Mutating a nanobody against prefoldin subunit 4

The target is prefoldin subunit 4 from Pucciniales, or possibly one domain of it: MRMLHSSAADEPEVEVNQADQANINRFSNLNVQYEELEAKLQAKKDELDYLSELETDLMMLDDDELVMYKLETSLVHMTPAKATELNERNQKKLSDTVDRLQADLEKCDEEMSQLKKLLYKKFGNTINLERNEPA

The starting nanobody, numbered sequentially like the target and not by an antibody scheme, is: EVQLQESGGGLVQAGGSLRLSCAASGSISNVFFEGWYRQAPGKQREVVAVIFPNGFTIYVDSVKGRFTISRDNAKNTVYLQMNSLKPEDTAVYYCNVNFQSGGGTGEWGKGTLVTVSS

All structures and binding outcomes here come from calculation, not experiment.

The first variant changes the nanobody's Gly104, in CDR3, to Arg. The glycine backbone hydrogen-bonds to target Asp109. Computed binding goes down. Arg104 finds no stable partner, and the nanobody's Tyr37 and Asn96 lose their hydrogen bonds to target Asn31. A long side chain here probably unsettles the loop, despite the acidic residue nearby. The starting design remains the reference, the best design so far.

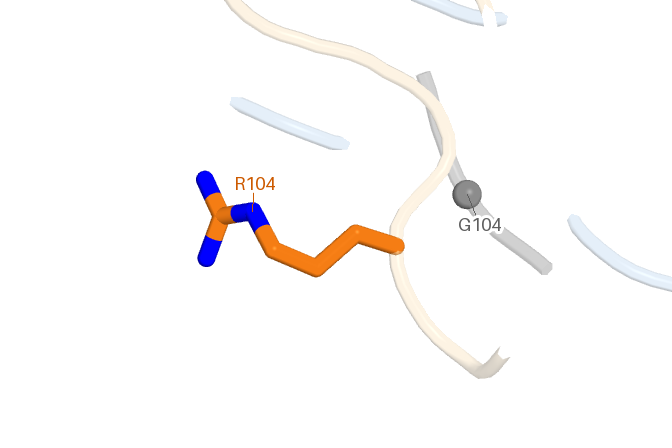
Gly104 to Arg, with the old binder overlaid on the new pose and no target residue near enough to draw; close-ups show old side chains in gray, new ones in orange and target residues in blue. Throughout, dashed lines are the polar contacts of just the one model drawn; the discussion ignores those that don't recur across predictions.

In CDR2, Ile58 rests against target Val16 and Ile24. Changing Ile58 to Val leaves predicted affinity about level. The nanobody shifts, and the valine touches Ile24 and Met1, perhaps trading one hydrophobic contact for another. The reference stays.

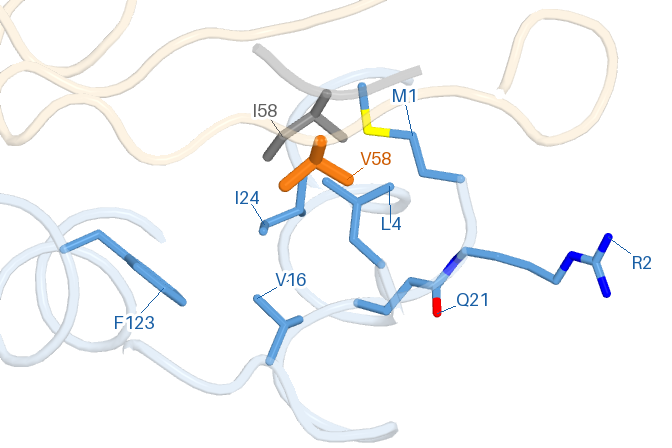
Ile58 to Val, with target Met1, Val16, Gln21 and Ile24.

Phe52, also in CDR2, lies against target Ile24 and Phe123. With Phe52 to Leu, the calculation shows no clear preference. Leucine keeps Ile24 but loses Phe123, and in the shifted pose the nanobody's Ile58 reaches target Gln21, which may offset the loss. Phe52 is retained.

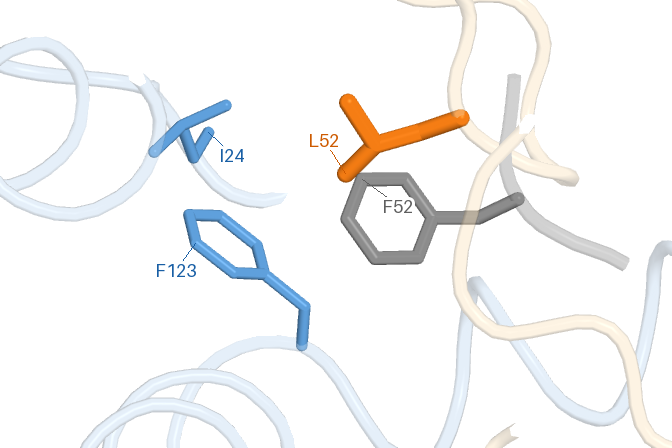
Phe52 to Leu, with target Ile24 and Phe123.

The next mutation is Ile58 to Phe, again replacing the side chain that meets target Val16 and Ile24. The modelled interface improves. The ring lies against Gln21 and Ile24, and the pose adjusts so that the nanobody's Asn54 packs against target Phe123 instead of Thr126. A broad, flat side chain seems to suit this helix surface. This variant becomes the reference.

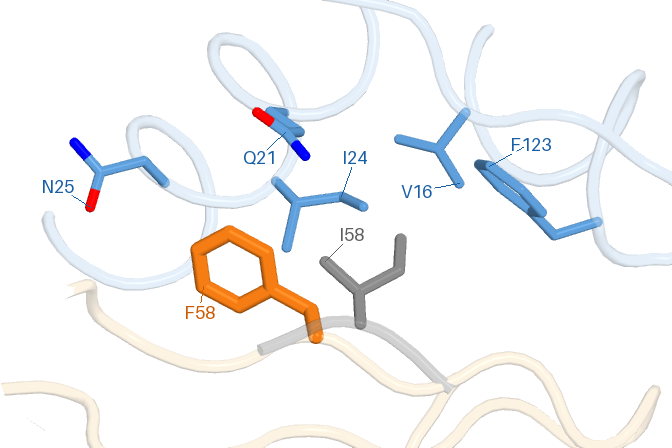
Ile58 to Phe, with target Val16, Gln21, Ile24 and Asn25.

Phe33 to Met, Asn98 to Leu and Thr105 to Val come together. Phe33, in CDR1, and Asn98, in CDR3, both touch target Phe27, and Asn98 hydrogen-bonds to Asn31 and Lys116. Thr105 hydrogen-bonds to Asn31 and lies against Tyr34 and Glu35. Computed binding hardly moves. Met33 and Leu98 both keep Phe27, and Leu98 also covers Asn31, while Val105 has no lasting contact. Nonpolar packing may make up for the lost hydrogen bonds. None is carried forward.

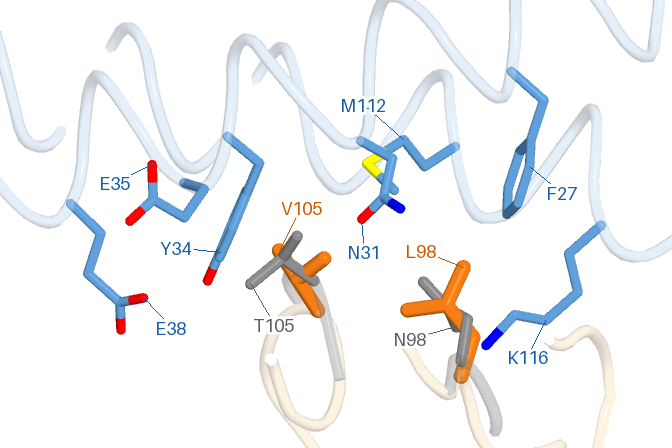
Asn98 to Leu and Thr105 to Val, with target Phe27, Asn31, Tyr34, Glu35 and Lys116.

Another variant combines Phe56 to Val, Asn98 to Trp and Gln100 to Leu. In the reference, Phe56 in CDR2 touches target Val16 and Phe123, Asn98 links Asn31 and Lys116 beside Phe27, and Gln100 leans on Tyr120. The predicted effect is negative. Trp98 extends to Met112 and Leu100 keeps Tyr120, but Val56 loses Val16. The nanobody's Thr105 and Asn54 also give up hydrogen bonds to target Asn31 and the Phe123 backbone, respectively. The indole may displace its neighbors, though no mutation can be singled out. The set is dropped.

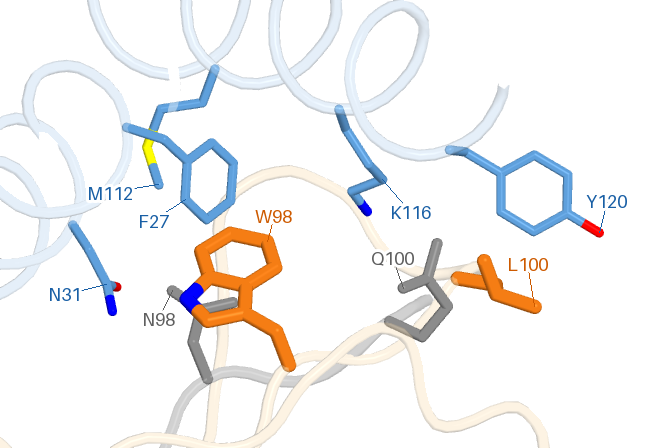
Asn98 to Trp and Gln100 to Leu, with target Phe27, Asn31, Met112, Lys116 and Tyr120.

Val50 to Leu, Asn96 to His and Gln100 to Tyr follow. Val50, in CDR2, has no stable contact, while in CDR3 Asn96 hydrogen-bonds to target Asn31 and Gln100 meets Tyr120. Predicted affinity is lower. His96 and Tyr100 keep those partners, and Leu50 grazes Ile24. However, the nanobody's Asn98, Gly104 and Thr105 all lose hydrogen bonds, suggesting that the added bulk moves CDR3. The reference is unchanged.

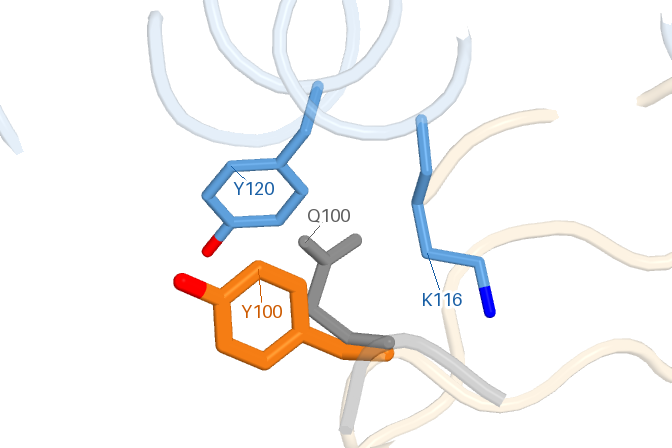
Gln100 to Tyr, with target Lys116 and Tyr120.

Phe58 to Trp enlarges the ring that lies on target Gln21 and Ile24. The predicted effect is neutral. Tryptophan holds Ile24 and exchanges Gln21 for Asn25, so either aromatic appears to fit, and Phe58 stays.

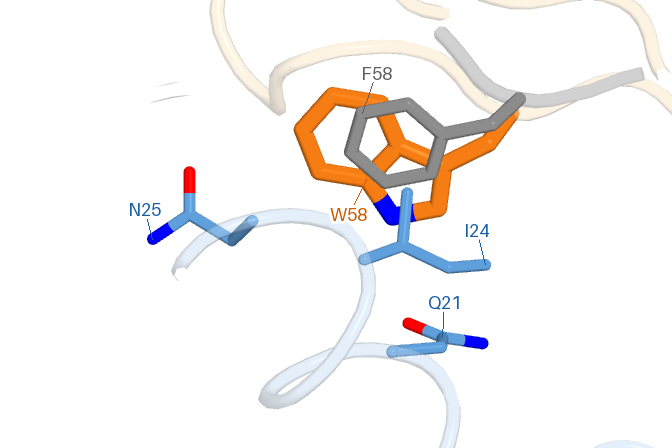
Phe58 to Trp, with target Gln21, Ile24 and Asn25.

Ile28 to Leu and Asn30 to Asp alter CDR1 residues with no stable target contact. They come with Thr105 to Arg, which replaces the threonine that hydrogen-bonds to target Asn31 and touches Tyr34 and Glu35. This variant is favored by the calculation. Arg105 gives up Asn31, lies along Tyr34 and forms a salt bridge with Glu38. The nanobody's Gly103 backbone also gains a hydrogen bond to target Lys116. Leu28 and Asp30 remain off the target, so pairing arginine with this acidic helix is the likeliest explanation, although it is not tested alone. All three mutations enter the reference.

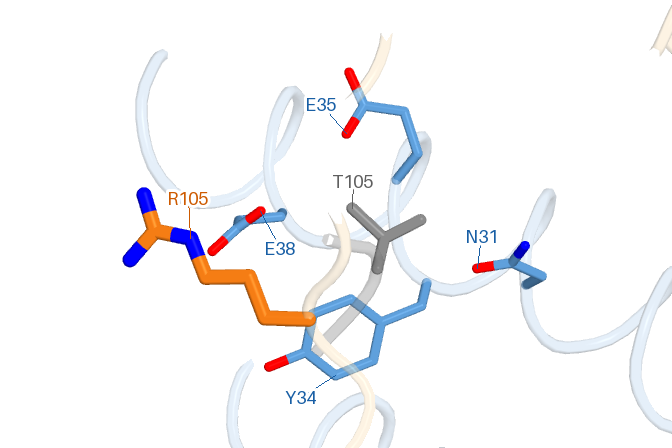
Thr105 to Arg, with target Asn31, Tyr34, Glu35 and Glu38.

Next come Phe56 to Gln, Asn98 to Ser and Gly104 to Ser. Phe56 now touches target Val14 and Phe123, Asn98 contacts Phe27, Asn31 and Lys116, and the Gly104 backbone bonds to Asp109. The modelled interface is about as good as before. Gln56 keeps only Phe123 and Ser98 only Phe27, but Ser104 adds a hydrogen bond to Asp109 and nestles against Tyr34 and Met112. Gains and losses may cancel, and the reference stands.

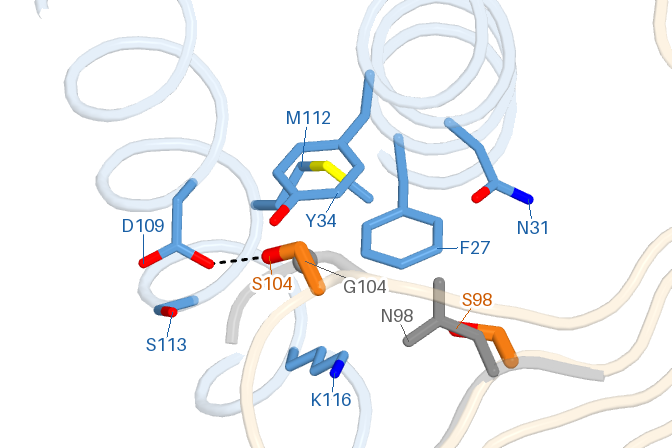
Gly104 to Ser and Asn98 to Ser, with target Phe27, Asn31, Tyr34, Asp109 and Lys116.

Gly103 to Leu changes the CDR3 residue whose backbone bonds to target Lys116. The modelled interface deteriorates. That bond disappears, and leucine only brushes Tyr34, Asp109 and Lys116. A new salt bridge from the nanobody's Arg105 to target Glu35 does not rescue it. The loop may need glycine's flexibility here, and Gly103 is kept.

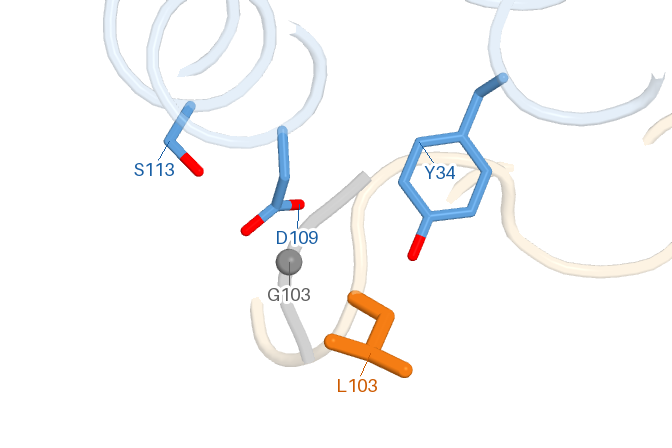
Gly103 to Leu, with target Tyr34, Asp109 and Ser113.

Phe56 to Val, Phe58 to Leu and Gln100 to Glu are made together. Phe56 covers target Val14 and Phe123, Phe58 now sits on Ile24, and Gln100 meets Tyr120. Computed binding goes down sharply. Val56 keeps only Phe123, Leu58 touches Val16, Gln21 and Ile24, and Glu100 stays on Tyr120. The nanobody's Asn54 loses its bond to the target's Phe123 backbone. Removing both rings may loosen CDR2, though the contacts alone hardly explain so large a drop. The variant is discarded.

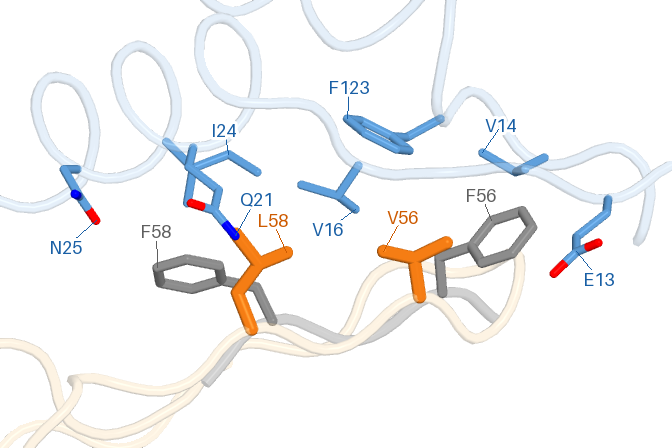
Phe58 to Leu and Phe56 to Val, with target Val14, Val16, Gln21, Ile24 and Phe123.

Phe56 to Val and Gln100 to Glu now accompany Pro53 to Gly, at a CDR2 proline that only skims target Phe123. Predicted affinity is essentially unchanged. Val56 keeps both Val14 and Phe123, Glu100 keeps Tyr120, and Gly53 remains marginal. The comparison points to Phe58 to Leu as the costly part of the previous variant, unless Gly53 compensates here. The reference stays.

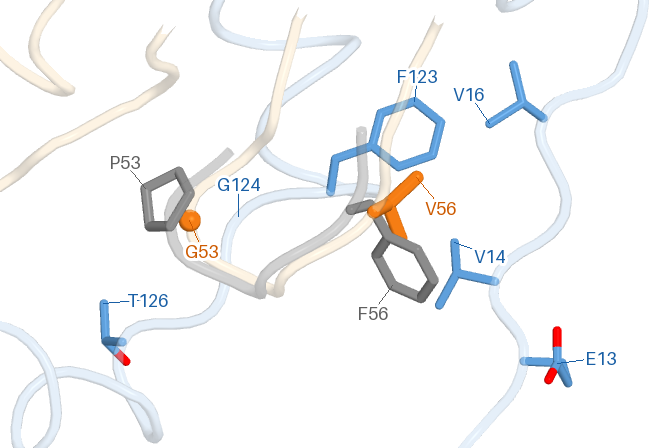
Phe56 to Val and Pro53 to Gly, with target Val14, Val16, Phe123 and Thr126.

Another set is Phe32 to Leu, Phe33 to Ile and Ser101 to Val. In CDR1, Phe32 fits against target Phe27, Lys116 and Leu119, and Phe33 also touches Phe27. Ser101, in CDR3, makes only glancing contact with Lys116. The variant is strongly disfavored by the calculation. No reliable pose emerges, so its contacts cannot be read. Losing both rings around Phe27 plausibly removes an anchor, and the set is rejected.

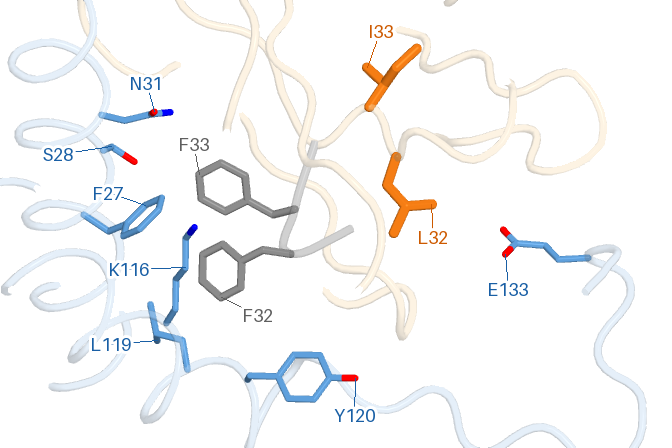
Phe32 to Leu and Phe33 to Ile, overlaid on the earlier design's pose, with target Phe27, Lys116, Leu119 and Tyr120.

Phe32 to Leu is then paired with Asn98 to Tyr and Gly104 to Val. These replace Phe32's packing on target Phe27, Lys116 and Leu119, Asn98's contacts with Phe27, Asn31 and Lys116, and the glycine bonded to Asp109. The predicted effect is negative. Leu32 touches only Tyr120. Tyr98 and Val104 find new packing, including against Met112, but the hydrogen bonds at both positions vanish. Extra nonpolar contact apparently fails to cover these losses, and none of the mutations is kept.

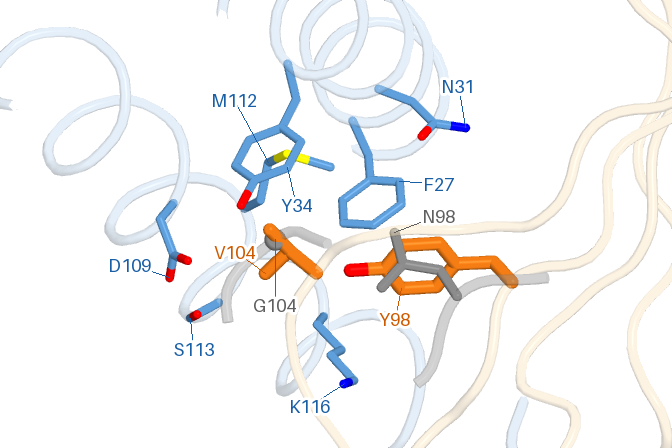
Asn98 to Tyr and Gly104 to Val, with target Phe27, Asn31, Asp109, Met112 and Lys116.

Ser101 to Glu puts a negative charge at the position that skims target Lys116. Computed binding holds steady. The glutamate forms no salt bridge. The nanobody's Gly102 and Gly103 gain backbone hydrogen bonds while Arg105 loses target Tyr34 and Glu38, probably an even exchange. Ser101 stays.

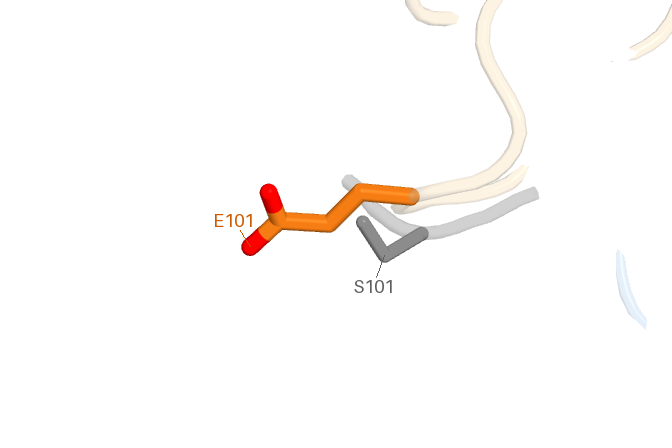
Ser101 to Glu, with no target residue near enough to draw.

The best design carries Ile28 to Leu, Asn30 to Asp, Ile58 to Phe and Thr105 to Arg. Its predicted affinity is far higher than that of the start, with moderate confidence in the modelled interface. Its sequence is: EVQLQESGGGLVQAGGSLRLSCAASGSLSDVFFEGWYRQAPGKQREVVAVIFPNGFTFYVDSVKGRFTISRDNAKNTVYLQMNSLKPEDTAVYYCNVNFQSGGGRGEWGKGTLVTVSS

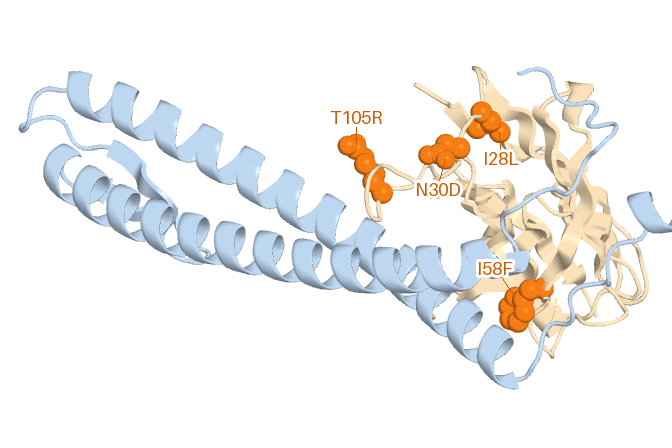
The final complex, with the target in pale blue, the binder in pale orange and side chains that differ from the start as orange spheres.

The predictions favor an aromatic side chain at nanobody position 58, against target Ile24, and, on evidence from combined mutations, keeping Phe32 beside target Phe27, Lys116 and Leu119. Positions 33, 52 and 56 add packing around target Phe27 and Phe123 but can accept non-aromatic residues in some settings. Framework residues Tyr37, Arg45, Val47 and Trp108, never varied here, cover the target helix from Ser28 to Glu35.

In CDR3, the predictions favor arginine at 105, within reach of target Glu38, and compact residues elsewhere. Asn96 and Asn98 hydrogen-bond to target Asn31, though Leu or Ser at 98 is tolerated in combination. Glycine suits 103, and glycine or perhaps serine suits 104, where the backbone meets target Lys116 and Asp109. The changes to avoid are large side chains at these two positions, removal of both rings from the 32 and 33 or 56 and 58 pairs, and added CDR3 bulk that costs neighboring hydrogen bonds.